Antibody Fv designs against an HdeA/HdeB family protein

The starting design is an antibody Fv that sits on a mostly helical face of an HdeA/HdeB family protein from unclassified Hyphomicrobiales, holding it with the heavy-chain CDRs. All structures and binding effects here are computed, and none has been checked by experiment.

Starting design: VH: QVQLQESGPGLVKPSETLSLTCTVSGGSVNTAAYGWGWIRQPPGKGLEWIGSIYFAGFTDYNPSLKSRVTISVDTSKNQFSLKMNSMTAADTAVYYCARLDYIDPGPDHPITDTYFDYWGQGTLVTVSS VL: QSALTQPPSVSGAPGQRVAISCTGSSANIGADYPVHWYQQLPRTAPKLLIYGNNKRPSGVPDRFSGSQSGTSASLVITGLQPEDEADYFCQSYDSSLDALVFGTGTKVTVL

Target: MNKVYVAAALALGLFAAGPASAQVVDMSTIKCEDFLKSSADDIGALLMWISGYYANEDDETTVDFGKMKENGIKIANYCKDNPTIGLLNATEKALGRDN

Co-folded model of the target and the binder:
């Protein structure tokens, strides 16, 4: 349990500055195949952001890393069969959300 | 096709730490699509799951071993590793690394069902003075 | 005392049918956790044979089949071949142990 939240806090690769570009990422452009091939740090950052973006009222100030692991596995499984689908669409389908 | 190969010492002294490495080829250890696990088999006996590692450093360990087991990934070498402290004669076994895959449970069910679709050849570790 | 129990051995002549049981409990198979099966040929690593109770990976002959009912599962081999002589292990998740668990193993002997 303890190791999980440290990895999520340090994953910054997708948000690192590129050469001479602004550090703005449109999350709707990330595809399933990109998610599956992302580094461990980038996956942690994506899942942390997803946890916040879809957060329910009950845990608005907490992060359940066990749930984040489970959700990440569900998203990854959906993505394996749907590599060209956007990551956010895949998240909504895999987790049963209509955001 | 994915292939896995264990490496490490074949002999470990009692009370010392076992360190094994699994090298993955034909695929990347750095993926959200699969997990990576360690399983052992005492000579002439059955299989025991030790633990697994997933994306972003998430791990699951067999509670009977959790206090002395650490699994980690080295993406630069395409490897994952097992460290097991305080070895005893009861830990003598063939140690396997394996790739872990999931059953798609649908949105309303937790992921608790995993299986191992590719295995390494195994390496015998003997704990003896 | 294992969470998943299998007969120590079964045997059959070439061409016959053999069945291997995997007996669990309400904490594993009875809680609807899928059963997976592995074949271990002599002095080799286990190989996935059946997953998700009854699904065969590519390359596994259709004479191997799996099923689950209640707290138990079964692996059936029809048309038994000499190369089927091996150890067979079931595997599932056990919620009371919070662990992946393997069955006690069954040696199939081809007579």
């Amino acid at each position: 349990m303890n190791k999980v939240y440290v990895a999520a806090a340090l994953a910054l690769g997708l948000f690192a500055a590129g050469p001479a570009s602004a550090q703005v990422v449109d999350m709707s452009t990330i595809k399933c195949e990109d998610f599956l091939k992302s580094s461990a740090d980038d996956i942690g950052a994506l899942l942390m952001w997803i946890s916040g973006y879809y957060a329910n009222e009950d845990d608005e100030t907490t992060v359940d890393f066990g749930k984040m692991k489970e959700n990440g596995i569900k998203i990854a499984n959906y993505c394996k069969d749907n590599p060209t689908i956007g990551l956010l669409n895949a998240t909504e389908k895999a987790l049963g959300r209509d955001n | 096709q994915v292939q896995l190969q264990e490496s490490g010492p074949g002999l470990v002294k009692p009370s010392e730490t076992l360190s094994l490495t699994c090298t993955v080829s034909g695929g990347s250890v750095n993926t959200a699509a699969y997990g990576w696990g360690w399983i052992r088999q005492p000579p002439g006996k059955g299989l025991e799951w030790i633990g697994s590692i997933y994306f972003a450093g998430f791990t699951d360990y067999n509670p009977s071993l959790k206090s002395r087991v650490t699994i980690s990934v080295d993406t630069s070498k395409n490897q994952f590793s097992l460290k097991m402290n305080s070895m005893t004669a009861a830990d003598t076994a063939v140690y396997y690394c394996a790739r872990l895959d999931y059953i798609d449970p649908g949105p309303d069910h937790p992921i608790t069902d995993t299986y191992f679709d590719y295995w390494g050849q195994g390496t015998l570790v003997t704990v003896s003075s | 005392q294992s969470a998943l129990t299998q007969p120590p051995s079964v045997s059959g002549a070439p061409g016959q049918r053999v069945a291997i049981s995997c007996t669990g409990s309400s904490a594993n198979i009875g809680a609807d956790y899928p059963v997976h099966w592995y074949q271990q040929l002599p002095r080799t690593a286990p190989k996935l044979l059946i997953y998700g109770n009854n699904k065969r990976p590519s390359g596994v002959p259709d004479r191997f089949s799996g099923s689950q009912s209640g707290t138990s599962a079964s692996l059936v081999i029809t048309g038994l071949q000499p190369e089927d002589e091996a150890d067979y292990f079931c595997q599932s998740y056990d919620s009371s142990l919070d662990a992946l668990v393997f069955g006690t193993g069954t040696k199939v002997t081809v007579l």

Binder residues carry H: (heavy) or L: (light), and target residues have no prefix. Numbering runs sequentially along each chain.

CDR-H1 hydrogen-bonds to the backbone of Leu36 and Ala40. CDR-H2 lays H:Tyr54, H:Phe55 and H:Phe58 over a hydrophobic patch that includes Ile43, Leu47, Met68 and Ile73, while CDR-H3 covers Ile73 and Lys74. Salt bridges join H:Asp60 to Lys69 and H:Asp101 to Lys80. Each design below is made from the best so far, called the parent.

Design 1. Together, H:Y102D, H:G106H and H:P107E are computed to be unfavorable. In the parent's CDR-H3, H:Tyr102 rests on Ile73, H:Gly106 grazes Lys74, and H:Pro107 lies against Leu95 and Gly96 while its backbone hydrogen-bonds to Lys74. The variant cannot be placed reliably. A charge beside Ile73 or a reshaped loop could be responsible, but the swaps are not separated, and all are dropped.

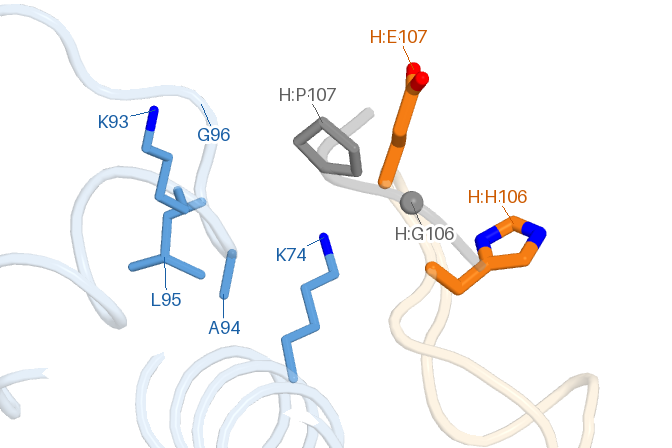
H:P107E and H:G106H near Lys74, Leu95 and Gly96, with old side chains gray, new ones orange and target residues blue. These views use one predicted model apiece and draw its polar contacts as dashes; only those that persist from model to model count as bonds in the text.

Design 2. The predicted effect of H:F58L in CDR-H2 is negative. The phenyl ring lies against Phe65, Met68 and Lys69, whereas leucine leaves the binding arrangement uncertain. This patch may need a broad aromatic face, and phenylalanine stays.

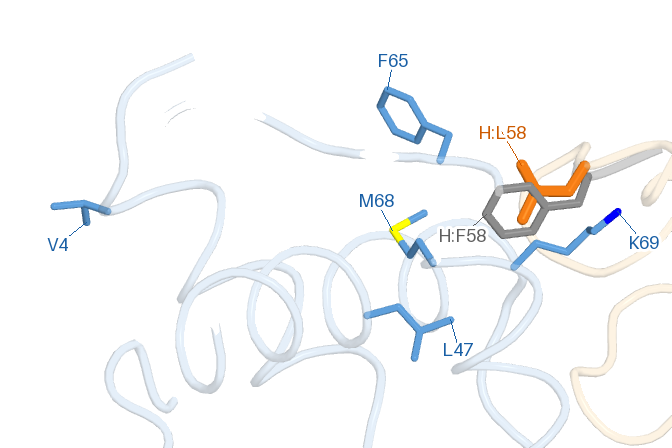
H:F58L beside Leu47, Phe65, Met68 and Lys69.

Design 3. H:Y102F in CDR-H3 is computed to be about neutral. Either ring rests on Ile73, although H:Tyr54 loses its own contact with that residue in the variant. The hydroxyl of H:Tyr102 appears dispensable, but the swap is not adopted.

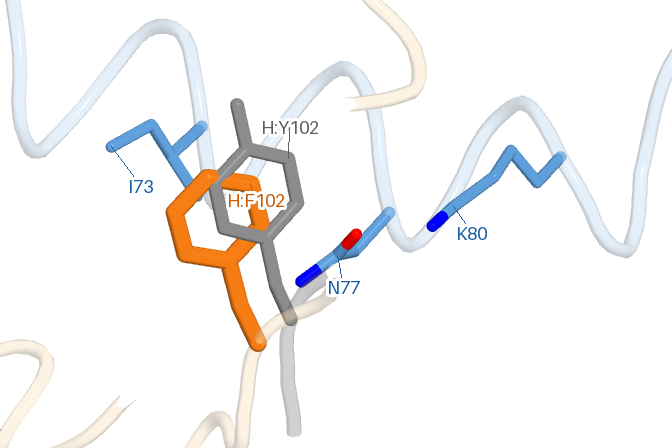
H:Y102F with Ile73, Asn77 and Lys80.

Design 4. The predicted effect of H:F55L in CDR-H2 is positive. Leucine keeps the contacts with Lys69, Gly72 and Ile73 but gives up Ile43 and Leu47. Elsewhere, H:Tyr54 gains a hydrogen bond to Lys69, H:Tyr34 meets Lys80 and H:Ala56 meets Ala40, while H:Thr31 loses its hydrogen bond to Leu36 and H:Phe58 leaves Phe65 and Met68. The smaller hydrophobic side chain probably lets the loops settle differently. This design becomes the parent.

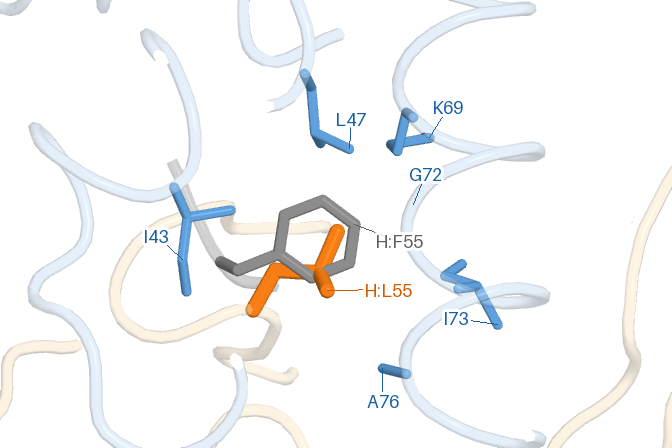
H:F55L among Ile43, Leu47, Lys69, Gly72 and Ile73.

Design 5. H:Y61R leaves predicted binding essentially unchanged. Neither residue at this CDR-H2 position engages the target consistently, so the added charge seems to find no partner. The backbone hydrogen bond from H:Pro107 to Lys74 disappears without evident cost. The parent stands.

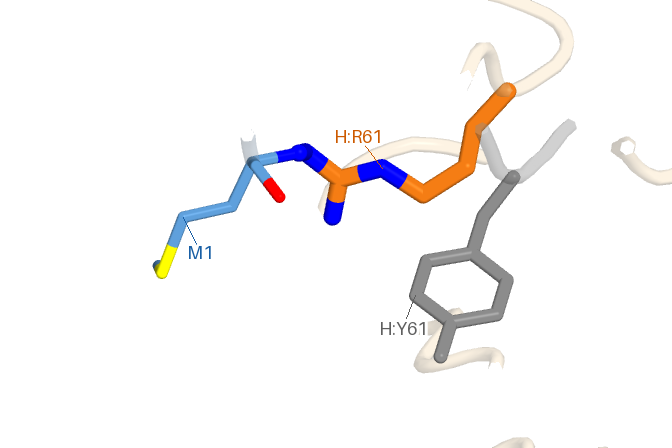
H:Y61R with the target's Met1.

Design 6. For H:I111V in CDR-H3, the computed effect is roughly neutral. In this parent, isoleucine only brushes Glu70. Valine lies against Glu70, Ile73 and Lys74, and its backbone hydrogen-bonds to Glu70. The contacts do not explain the lack of gain, and isoleucine stays.

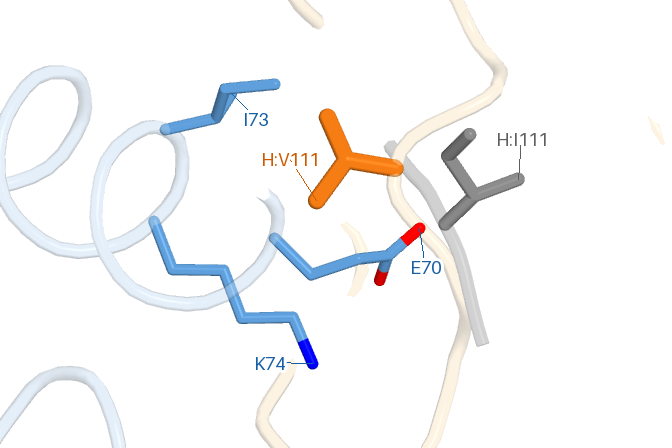
H:I111V beside Glu70, Ile73 and Lys74.

Design 7. H:Y54D in CDR-H2 is computed to be unfavorable. Tyrosine hydrogen-bonds to Lys69 and covers both Lys69 and Ile73, whereas aspartate offers only a salt bridge to Lys69. Another charge pair with that lysine apparently cannot replace the ring's nonpolar contact, and the swap is dropped.

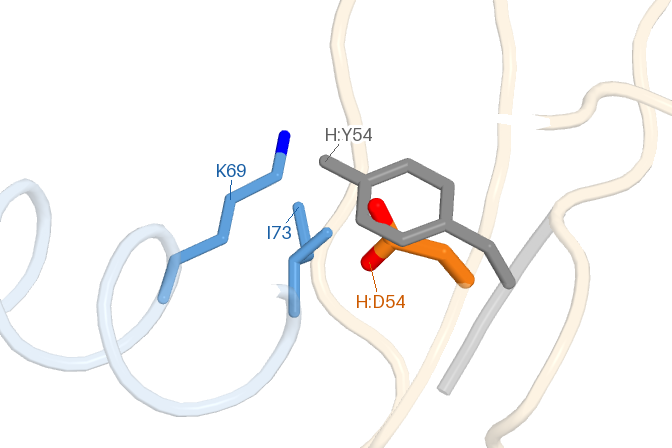
H:Y54D next to Lys69 and Ile73.

Design 8. H:D60P in CDR-H2 has a strongly negative predicted effect. Aspartate forms a salt bridge with Lys69, and the proline variant yields no dependable model of the complex. Losing the charge pair is a likely cause, perhaps compounded by proline's constraint on the backbone. Aspartate is kept.

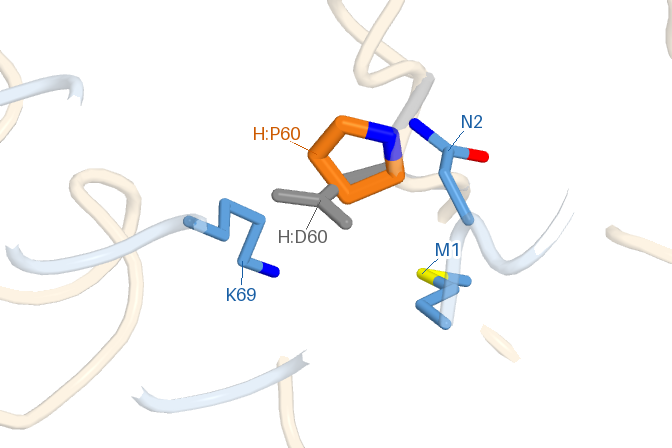
H:D60P laid onto the parent's pose, with Met1, Asn2 and Lys69.

Design 9. H:I103V in CDR-H3 is computed to be favorable. Neither side chain makes lasting contact with the target, so the contacts offer no explanation, though an effect on loop shape is possible. The swap joins H:F55L in the parent.

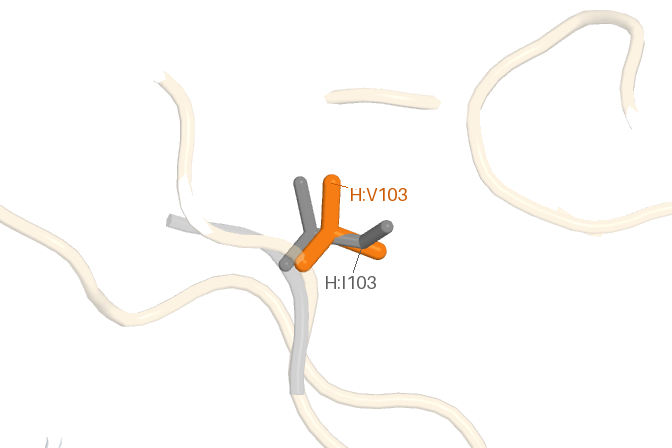
H:I103V, with no target residue near enough to draw.

Design 10. With H:F58W, predicted binding stays about level. Phenylalanine touches only Lys69 in this parent, and the larger indole also reaches Leu47 and Met68. Taken with design 2, this suggests that an aromatic ring matters here but extra size adds little. The parent is retained.

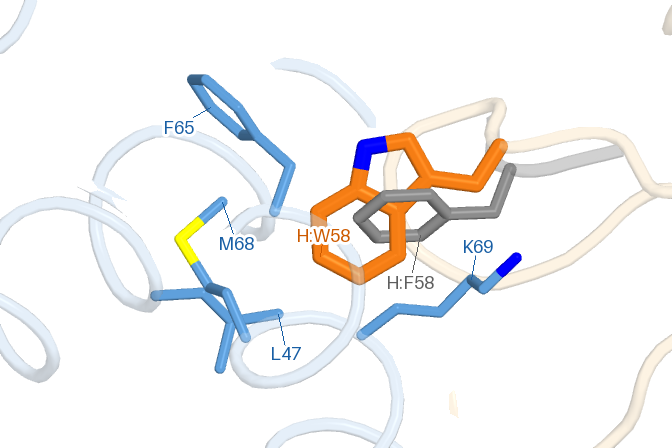
H:F58W beside Leu47, Phe65, Met68 and Lys69.

Design 11. The combined predicted effect of H:L100I, H:T112V and L:A31D is positive. In CDR-H3, H:Thr112 only skims Glu70, whereas valine rests on Ile73 and Lys74 and hydrogen-bonds to Glu70 through its backbone. The other sites, in CDR-H3 and CDR-L1, have no stable target contact before or after. H:Asp60 gains packing against Lys69 and H:Asp104 against Lys74, while H:Tyr54 loses its hydrogen bond to Lys69. A methyl in place of a hydroxyl plausibly suits Ile73, but no swap can be credited alone. All three pass into the parent.

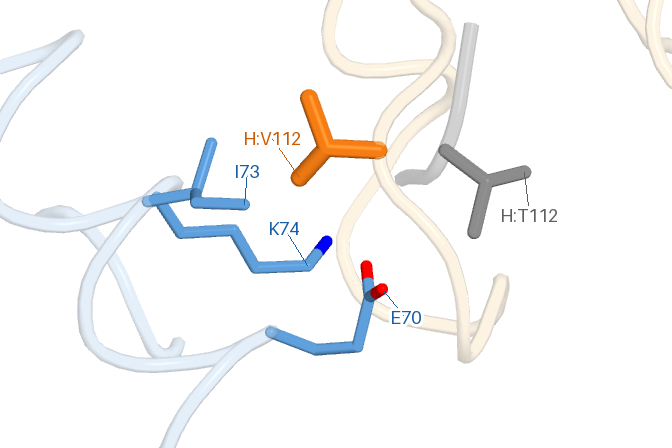
H:T112V with Glu70, Ile73 and Lys74.

Design 12. H:I111V, made on the new parent, is computed to be about neutral. Isoleucine now rests on Glu70, which valine hardly reaches. The packing just gained by H:Asp60 and H:Asp104 is lost, as is a backbone hydrogen bond from H:Gly106 to Lys74. As in design 6, the position seems to accept either residue, and isoleucine remains.

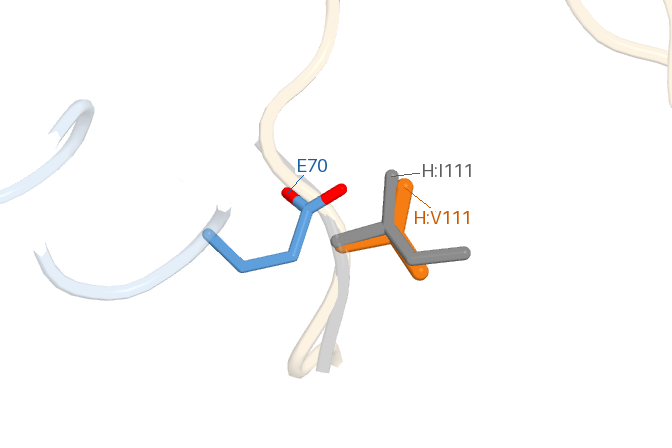
H:I111V next to Glu70.

Design 13. H:A32W, H:L55W and H:V112L together are computed to be strongly unfavorable. In the parent, H:Ala32 sits against Leu36 with a backbone-to-backbone hydrogen bond, H:Leu55 now contacts Ile43, Leu47, Gly72 and Ile73, and H:Val112 covers Ile73 and Lys74. No reliable placement emerges for the variant. Each swap enlarges a contacting side chain, so crowding is plausible, though its source is unresolved. None is kept.

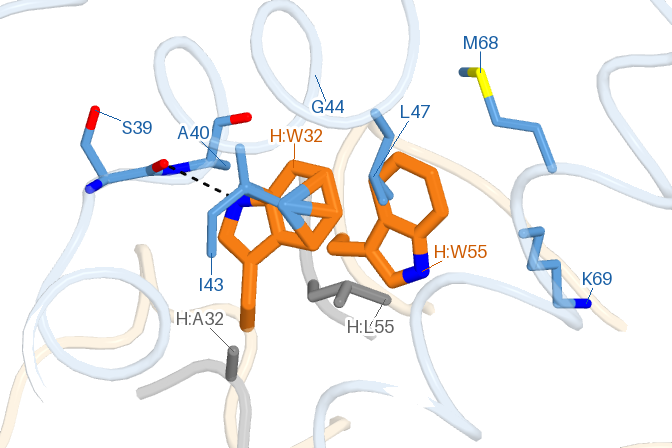
H:L55W and H:A32W near Ser39, Ala40, Ile43, Leu47 and Lys69.

Design 14. The predicted effect of H:G57E in CDR-H2 is negative. Glycine makes only glancing contact with Ala40. Glutamate lies against that residue but brings its carboxylate close to Asp41, and the repulsion probably outweighs the added contact. Glycine stays.

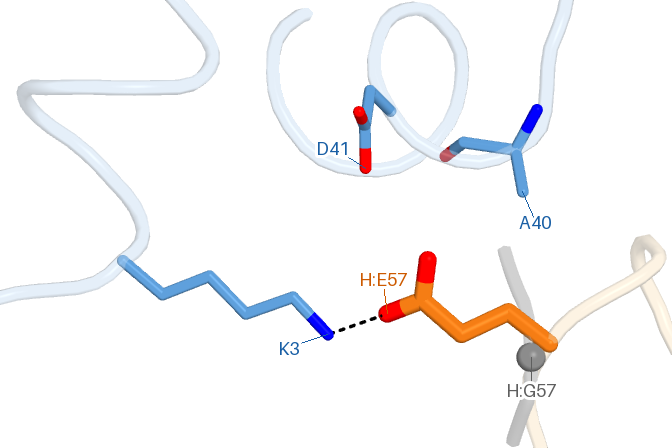
H:G57E with Lys3, Ala40 and Asp41.

Design 15. H:D60W is computed to be highly unfavorable. Aspartate lies against Lys69 and forms a salt bridge with it, despite the like charge of nearby Glu70. Tryptophan holds no consistent contact, H:Ala33 loses its backbone hydrogen bond to Lys80, and H:Asp104 loses its packing with Lys74. As with proline, the missing salt bridge is the likely cause. The parent is unchanged.

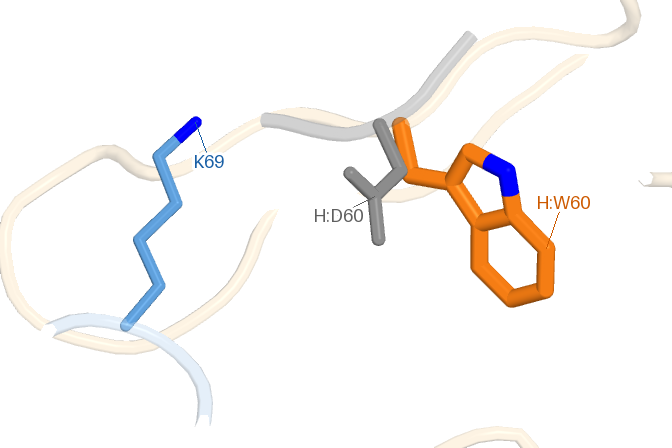
H:D60W beside Lys69.

The best overall is design 11, carrying H:F55L, H:L100I, H:I103V, H:T112V and L:A31D. Its predicted binding is far more favorable than that of the starting design, and its interface is modeled with confidence.

Final design: VH: QVQLQESGPGLVKPSETLSLTCTVSGGSVNTAAYGWGWIRQPPGKGLEWIGSIYLAGFTDYNPSLKSRVTISVDTSKNQFSLKMNSMTAADTAVYYCARIDYVDPGPDHPIVDTYFDYWGQGTLVTVSS VL: QSALTQPPSVSGAPGQRVAISCTGSSANIGDDYPVHWYQQLPRTAPKLLIYGNNKRPSGVPDRFSGSQSGTSASLVITGLQPEDEADYFCQSYDSSLDALVFGTGTKVTVL

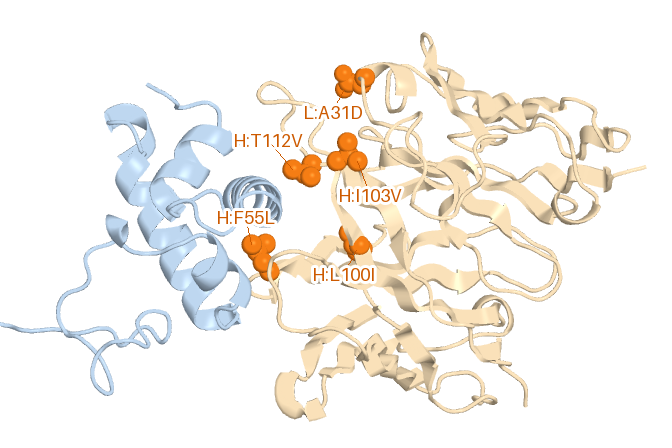
The final complex, with the target pale blue, the binder pale orange and side chains that differ from the start as orange spheres.

The predictions favor a binder that covers the target's hydrophobic patch and meets the surrounding lysines with acids. The best-supported acid is H:Asp60 at Lys69. H:Asp101 at Lys80 and H:Asp104 at Lys74 fit the pattern but are never varied. Over the patch, the models prefer leucine to phenylalanine at H:55, tyrosine to aspartate at H:54, and an aromatic ring at H:58, while tyrosine and phenylalanine serve about equally at H:102. Backbone hydrogen bonds from CDR-H1 to Leu36 and Lys80, and from CDR-H3 to Glu70 and Lys74, complete the interface. Valine is favored at H:103 and, as part of a combination, at H:112, while H:111 takes isoleucine or valine.

The predictions argue against replacing H:Asp60, trading the rings at H:54 or H:58 for smaller side chains, and placing an acid at H:57 beside Asp41. They also disfavor enlarging H:32, H:55 and H:112 together, and putting ionizable residues at H:102, H:106 and H:107 all at once.